Substitutions in a minibinder against a Pseudomonas acetyltransferase

The target was L-methionine sulfoximine/L-methionine sulfone acetyltransferase from Pseudomonas paraeruginosa.

Target sequence: MSASIRDAGVADLPGILAIYNDAVGNTTAIWNETPVDLANRQAWFDARARQGYPILVASDAAGEVLGYASYGDWRPFEGFRGTVEHSVYVRDDQRGKGLGVQLLQALIERARAQGLHVMVAAIESGNAASIGLHRRLGFEISGQMPQVGQKFGRWLDLTFMQLNLDPTRSAP

Starting binder: NDEGESGIGRALRRLHAAIRAPLRAIMAPLLERADNSTDPEERAALIQEAQYYFLIQEGVDAFFARL

Predicted starting complex, target first:
């Protein structure tokens, strides 16, 4: 009611950028420490369009971006072509309102419609809320890699989760 | 005692949104023009102009975050 989920246009990039840079500066959701600019997000937008991958936004009636989600290639080798890795971000003042679930559900439906086989999530291991959310949506933990990242003066552990998008389909 | 999310807190959120809306209205057409341009120099200039307004928005956001 207060937010709708739709494909992003370039006019959404300032809102996307603000959410991205907040995650860079203030969270462990992104393990980069340097904020980026609009040119960076424009290039990212263009790359997703060339690959045929969606960028979804949750927006309010005033046009503010409240969250966004996308997926990209998991790894660059041909054998991984059916596997994508997603990212979902919600503006800090909008967390706890179900937007992350709504965005991820919409992404899953787009990936299924696109014929993709596996969706991967890479989650900082202390983020129990995100891990629980992914479990509720059918993701299962595939592995943990301790201390592979660092931010805020501490080592970070990475938890990989995955969802099989079409479990009955045989390898093509 | 005095407040959780107060009437003042709601008013500040609304003021913050009201200042952000014109900035979005300025940036959107610049980015649309850049997206539709085939001239790399024009695209870069339009994106850089939008970036200027984005920096203003960041300053506004930082101010309201301190309140």
């Amino acid at each position: 009611m207060s937010a709708s989920i739709r494909d992003a246009g370039v006019a959404d990039l300032p809102g996307i950028l603000a959410i991205y840079n907040d995650a860079v500066g203030n969270t462990t959701a992104i393990w980069n420490e340097t904020p980026v600019d609009l040119a960076n997000r424009q290039a990212w937008f263009d790359a997703r369009a060339r690959q045929g991958y969606p960028i979804l936004v949750a927006s309010d009636a005033a046009g503010e971006v409240l969250g966004y989600a996308s997926y990209g290639d998991w790894r660059p080798f041909e054998g991984f072509r059916g596997t994508v890795e997603h990212s979902v971000y919600v503006r800090d003042d909008q967390r706890g309102k179900g937007l992350g679930v709504q965005l991820l559900q919409a992404l899953i439906e787009r990936a299924r419609a696109q014929g993709l086989h596996v969706m991967v999530a890479a989650i900082e291991s202390g983020n129990a809320a995100s891990i629980g959310l992914h479990r509720r949506l059918g993701f299962e933990i595939s592995g943990q890699m301790p201390q592979v990242g660092q931010k805020f003066g501490r080592w970070l552990d990475l938890t990989f989760m995955q969802l099989n998008l079409d479990p009955t389909r045989s390898a093509p | 005692n005095d407040e959780g999310e107060s009437g003042i807190g709601r008013a500040l959120r609304r003021l913050h949104a009201a200042i952000r809306a014109p900035l979005r209205a300025i940036m959107a057409p610049l980015l649309e023009r850049a997206d539709n341009s085939t001239d790399p120099e024009e695209r870069a200039a339009l994106i850089q102009e939008a970036q200027y307004y984005f920096l203003i928005q960041e300053g506004v956001d930082a101010f309201f975050a301190r309140l």

Every structure and outcome here came from computational prediction, and none was measured.

In the first trial, the binder with R24H/D35M/Q51V was predicted to fall far short of the starting design, the initial incumbent. Binder Arg24 had formed a salt bridge with target Glu64 and a hydrogen bond to the backbone of target Ala62. Binder Asp35 had rested on target Val10, and binder Gln51 had hydrogen-bonded to the backbone of target Leu38. The variant could not be placed reliably, so its contacts were unknown and no single substitution could be blamed.

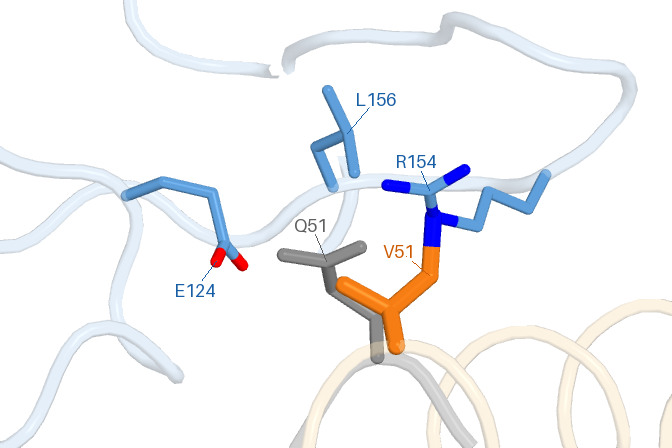
Q51V with target Glu124, Arg154 and Leu156, the old binder overlaid on the new pose (old side chain gray, new one orange, target residues blue). The close-ups each come from a single predicted structure, whose polar contacts are dashed; only those that persist from model to model count as bonds in the text.

Taking on R24Y/M27L/F54V in the second trial brought a large predicted loss of binding. Besides Arg24, this altered binder Met27, which had touched target Pro14, and binder Phe54, which had covered target Pro14, Leu17 and Ala18. No trustworthy pose emerged. Valine may have been too small for that hydrophobic patch, though its effect was not isolated.

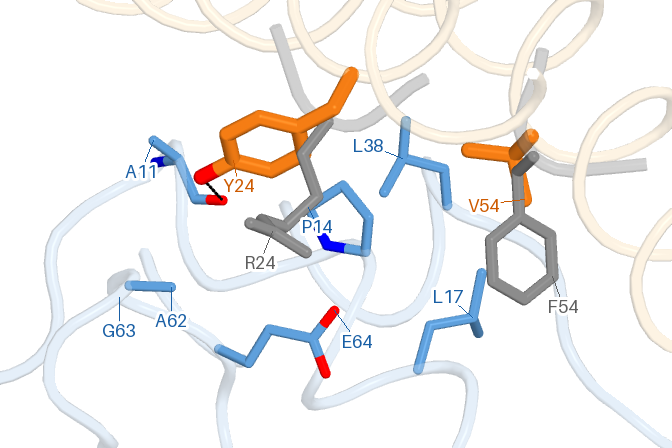
F54V and R24Y with target Pro14, Leu17, Ala62 and Glu64.

The third trial, M27Y/A28L/Q51W, was flagged for a large predicted drop in affinity. All three binder side chains grew: Met27 had lain against target Pro14, Ala28 had grazed target Ala11, and Gln51 had met target Asp37 and Leu38. Crowding was a plausible cause, but there was no dependable new pose in which to check it.

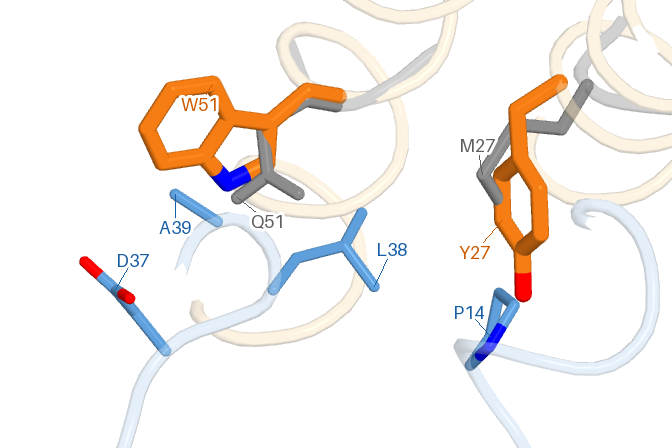
Q51W and M27Y with target Pro14, Asp37, Leu38 and Ala39, the old binder overlaid on the new pose.

R24Q/F54W, the fourth trial, was predicted to reduce affinity sharply compared with the incumbent. Glutamine lacked the charge that binder Arg24 had offered target Glu64, and tryptophan needed more room than binder Phe54 had occupied on the target's Pro14 helix. Either could have mattered, and the variant's placement remained uncertain.

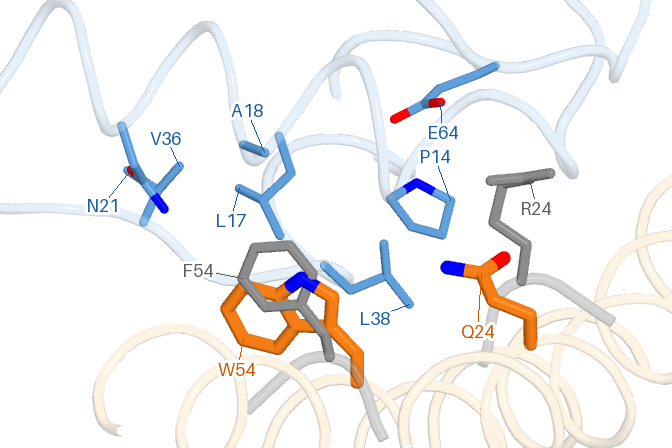
F54W and R24Q with target Pro14, Leu17, Ala18 and Glu64.

The fifth trial concerned Q51V alone, and modelled binding became far worse. Binder Gln51, in the second helix, had leaned on target Asp37 while bonding to the target's Leu38 backbone. Valine, short, branched and nonpolar, could not supply that bond. No credible pose survived, so this substitution was enough by itself to cause a collapse like the first trial's.

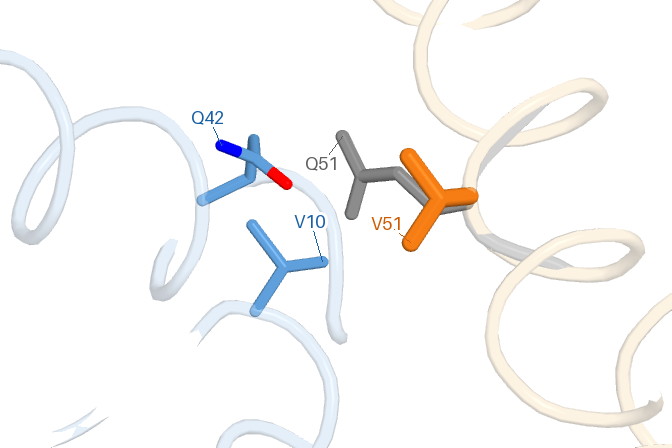
Q51V with target Val10 and Gln42, the old binder overlaid on the new pose.

Upon S6G/I47L in the sixth trial, the complex was predicted to form slightly more readily, and this became the incumbent. Binder position 6, in a loop, had no lasting target contact before or after. Binder Leu47 kept isoleucine's contacts with target Ala39 and Gln42 but lost target Leu38. The contacts did not explain the gain.

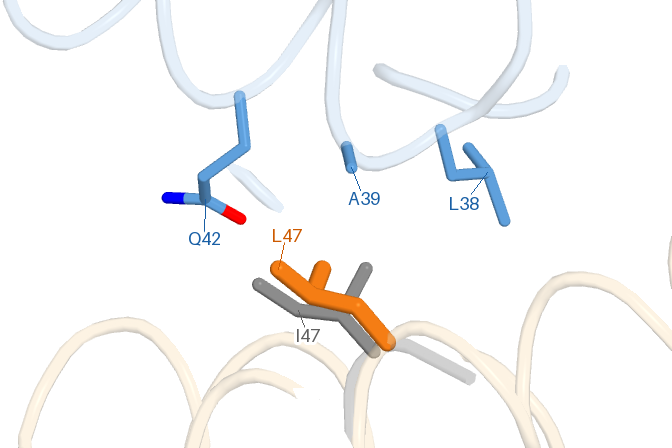
I47L with target Leu38, Ala39 and Gln42.

In the seventh trial, the binder with G7P/A28G/L47I roughly matched the incumbent in predicted binding and was not kept. Binder Ile47 regained target Leu38, binder Gly28 brushed target Ala11 as alanine had, and binder position 7 still had no steady partner. Position 47 appeared to accept either hydrophobic isomer.

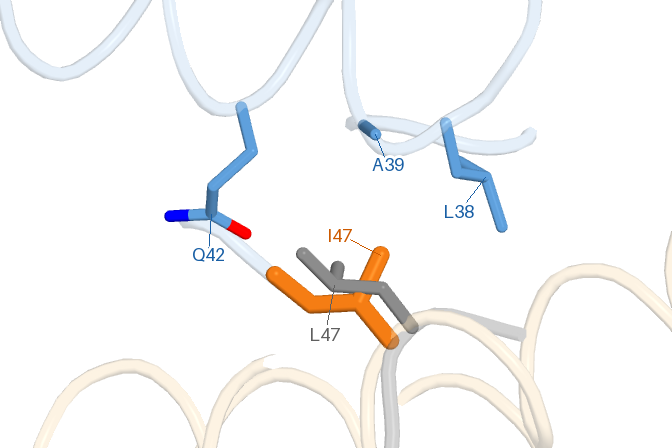
L47I with target Leu38, Ala39 and Gln42.

With Q51M in the eighth trial, the expected result was a slight loss of binding, so glutamine stayed. Binder Met51 packed against target Leu17, Asp37 and Leu38, and binder Leu31 and Leu47 also reached target Leu38, but the backbone hydrogen bond was gone. Methionine fared much better than valine had, suggesting that a long, flexible side chain could recover through packing most of what the polar bond provided.

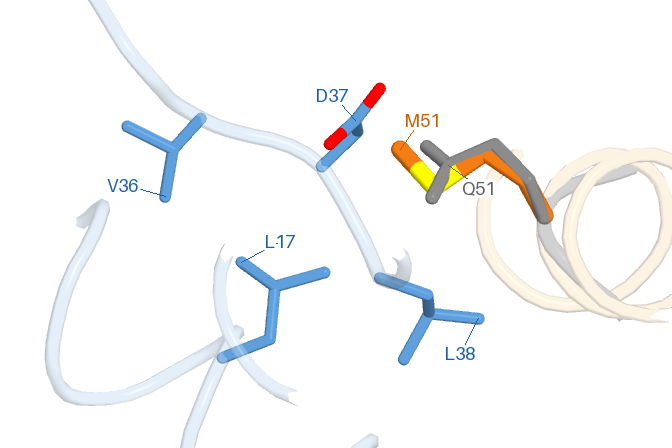
Q51M with target Leu17, Val36, Asp37 and Leu38.

A28G alone, the ninth trial, was flagged as making little difference to predicted affinity and was set aside. Both residues only skimmed target Ala11. Binder Arg24 lost its packing and salt bridge with target Glu64 at no evident cost, hinting that this charge pair was not the whole of the arginine's value.

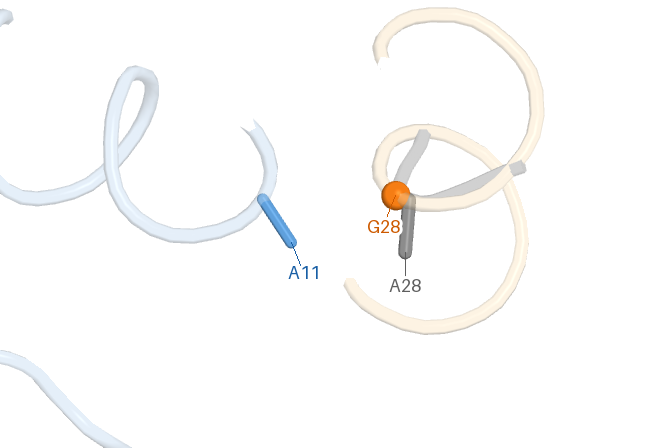
A28G with target Ala11.

In the tenth trial, D35Q/N36A/A62R was predicted to enhance affinity slightly, and all three substitutions were carried forward. Binder Asp35 had touched target Val10 while sitting near the like charge of target Asp46. Glutamine kept the packing without the repulsion. That was a reasonable source of the gain, since binder positions 36 and 62 made no stable contacts, but it was not tested alone.

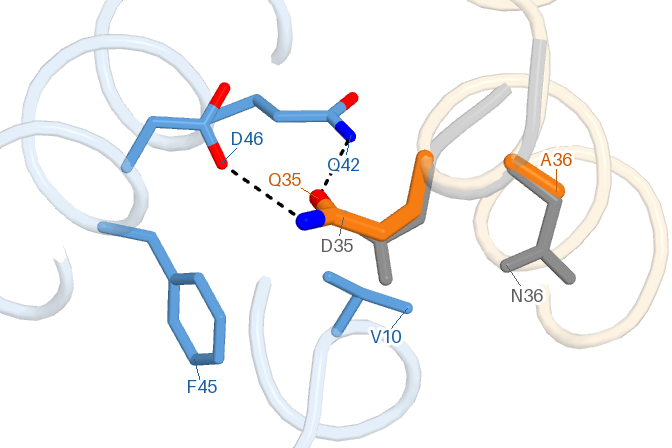
D35Q and N36A with target Val10, Gln42, Phe45 and Asp46.

For Q35D/A36K/E58Q, the eleventh trial, computed binding held about level, and the incumbent stood. Binder Asp35 again sat near target Asp46, binder Gln58 lost glutamate's faint contact with target Ala18, and binder Lys36 found no steady partner. Binder Arg43 gained packing against target Gln42. Either the restored repulsion was mild or the other changes offset it.

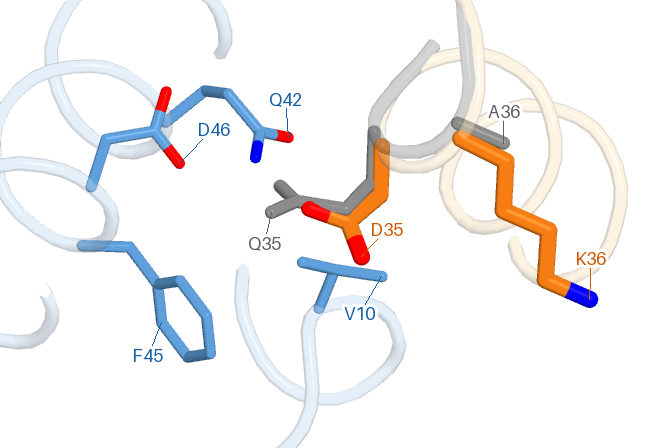
Q35D and A36K with target Val10, Gln42, Phe45 and Asp46.

Upon R24K/L31W/A34S in the twelfth trial, the complex was predicted to form far less readily. Binder Leu31 had fitted against target Val10 and Pro14, while binder Ala34 had scarcely reached target Gln42. Tryptophan may have been too bulky, or lysine, despite its charge, may have failed to reproduce binder Arg24's hydrogen bonding. Without a reliable pose, both remained guesses.

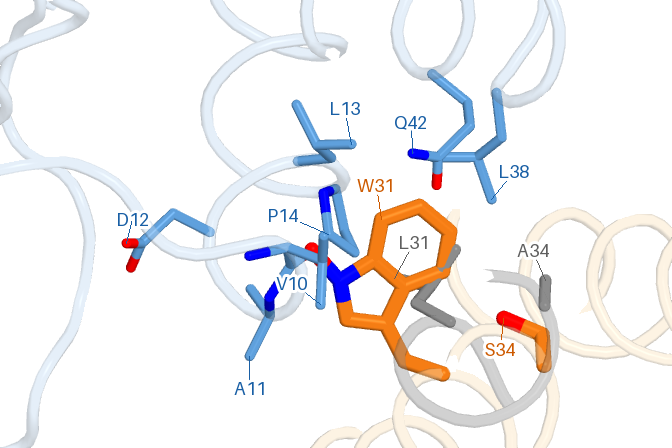
L31W and A34S with target Val10, Pro14, Leu38 and Gln42.

The binder with A28G/Q35D/R43K, in the thirteenth trial, was predicted to bind about as well as the incumbent and was not adopted. Binder Lys43 lost arginine's salt bridge to target Asp46. Binder Asp35 brought back the repulsion with that residue but hydrogen-bonded to target Gln42, and binder Gly28 stayed marginal. A salt bridge also appeared between binder Asp2 and target Lys97, so gains and losses may have cancelled.

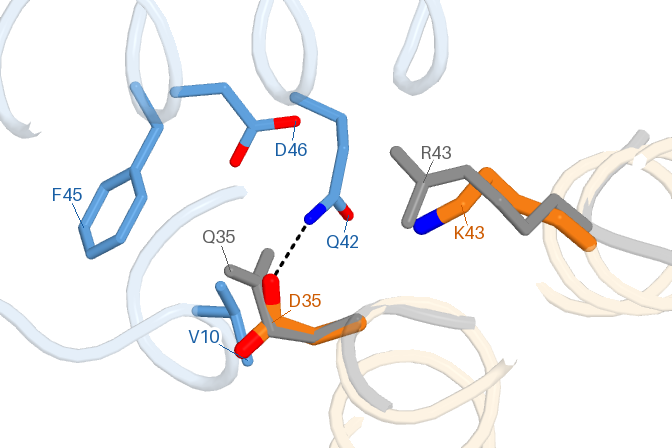
Q35D and R43K with target Val10, Gln42, Phe45 and Asp46.

Taking on A28G/T38E/L47I in the fourteenth trial gave a slight improvement in predicted binding and a new incumbent. Binder Ile47 recovered target Leu38, binder Gly28 still grazed target Ala11, and binder loop position 38 had no persistent contact as either residue. A28G and L47I had been neutral alongside G7P, so T38E may have contributed, although the contacts did not show how.

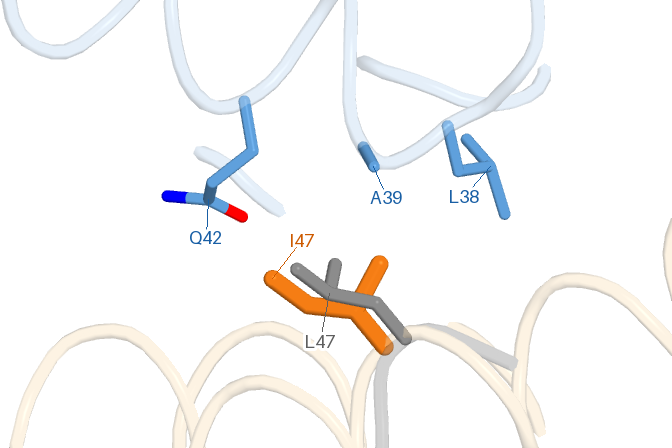
L47I with target Leu38, Ala39 and Gln42.

The fifteenth trial, P29T/R43K/E58M, was flagged as about neutral for predicted affinity and was not retained. Binder Lys43 again gave up the salt bridge to target Asp46. Binder position 58 traded a glancing contact with target Asn21 for one with target Ala18, and binder position 29 had no steady contact. Once more, that bridge looked dispensable.

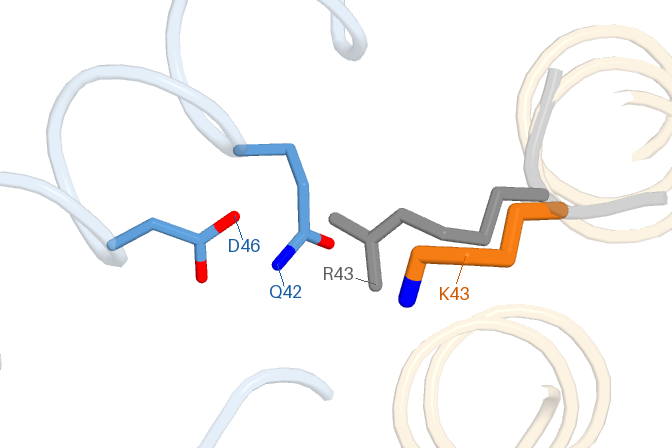
R43K with target Gln42 and Asp46.

P29T alone, in the sixteenth trial, was predicted to enhance affinity slightly over the incumbent and was kept. Neither residue engaged the target consistently, so the contacts offered no explanation. Proline lacks a backbone amide hydrogen, and replacing it may have steadied the binder's first helix, which carried Arg24, Met27 and Leu31.

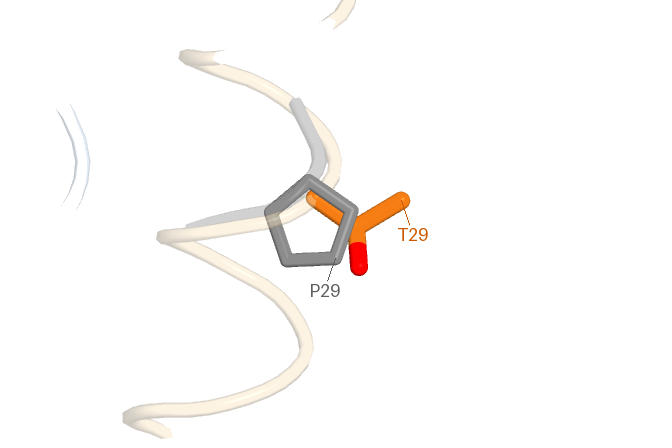
P29T, with no target residue near enough to be drawn.

In the seventeenth trial the substitutions were R24L/Q35I/I47L, and modelled binding worsened greatly. Binder Leu24 settled on target Pro14, abandoning all of arginine's contacts with the target loop of Ala62, Gly63 and Glu64. Binder Ile35 added packing against target Gln42, and binder Leu47 released target Leu38, which binder Leu31 picked up. Since Leu47 had been tolerated before, losing the polar hold on the loop seemed the likeliest cause, though Ile35 could not be cleared.

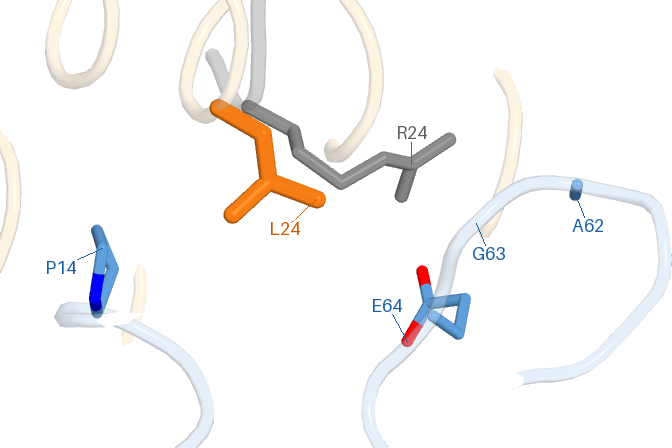
R24L with target Pro14, Ala62, Gly63 and Glu64.

Upon G28V in the eighteenth trial, the complex was predicted to form less readily, and glycine stayed. Binder Val28 pressed against target Ala11, which glycine had hardly reached. Binder Arg24 lost target Glu64 and gained a hydrogen bond to the target's Gly63 backbone, while binder Gln35 gained one to target Gln42. The same salt bridge had vanished harmlessly with A28G, so valine's bulk may have disturbed the fit of the helix more broadly.

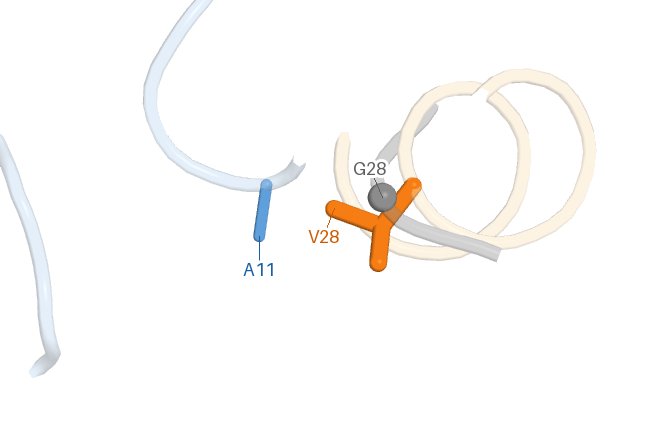
G28V with target Ala11.

In the nineteenth trial, the binder with Q35H/I47L/Q51N underperformed the incumbent in predicted binding. Binder His35 kept target Val10, added target Phe45 and hydrogen-bonded to target Gln42 and Asp46. Binder Asn51 retained the bond to the target's Leu38 backbone but no longer lay against target Asp37. Binder Leu47 lost target Leu38, and binder Arg24 lost target Gly63. The shorter side chain at binder position 51 may have outweighed histidine's new contacts, but the effects were not separated.

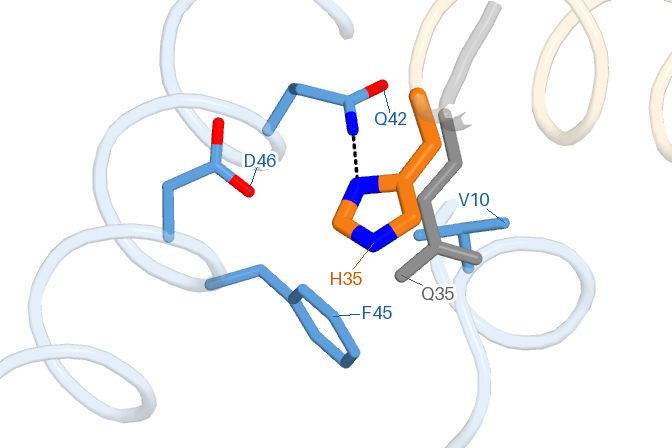
Q35H with target Val10, Gln42, Phe45 and Asp46.

The best design overall came from the sixteenth trial and carried S6G/A28G/P29T/D35Q/N36A/T38E/A62R, with position 47 back at isoleucine. Although each accepted step was slight, it was predicted to bind far better than the start, with a confidently modelled interface.

Final binder: NDEGEGGIGRALRRLHAAIRAPLRAIMGTLLERAQASEDPEERAALIQEAQYYFLIQEGVDRFFARL

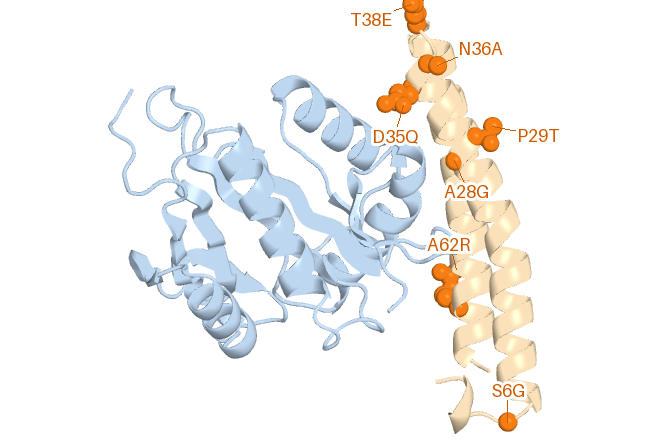
The whole final complex, with the target pale blue, the binder pale orange and the side chains that differ from the start as orange spheres.

Against this target, the predictions favored hydrophobic packing held between two polar anchors. One anchor was binder Arg24, which bonded to the backbone of target Ala62 and, like binder Arg20, paired with target Glu64. Every variant replacing it fared far worse, although each carried other substitutions. The other was binder Gln51, long enough to lie against target Asp37 and able to bond to the target's Leu38 backbone. Binder Met27, Leu31 and Phe54 covered the target surface around Pro14, while isoleucine or leucine at binder position 47 met target Ala39 and Gln42.

At the edges, the predictions favored glycine or alanine at binder position 28, threonine over proline at 29 and, more tentatively, neutral glutamine at 35 near target Asp46. The salt bridge from binder Arg43 seemed optional and was absent from the final interface. They disfavored valine at binder positions 28 and 51, as well as the combinations that put larger aromatics into the hydrophobic patch or shrank Phe54. Extra contacts alone were a poor guide, since several variants gained them and still lost predicted affinity.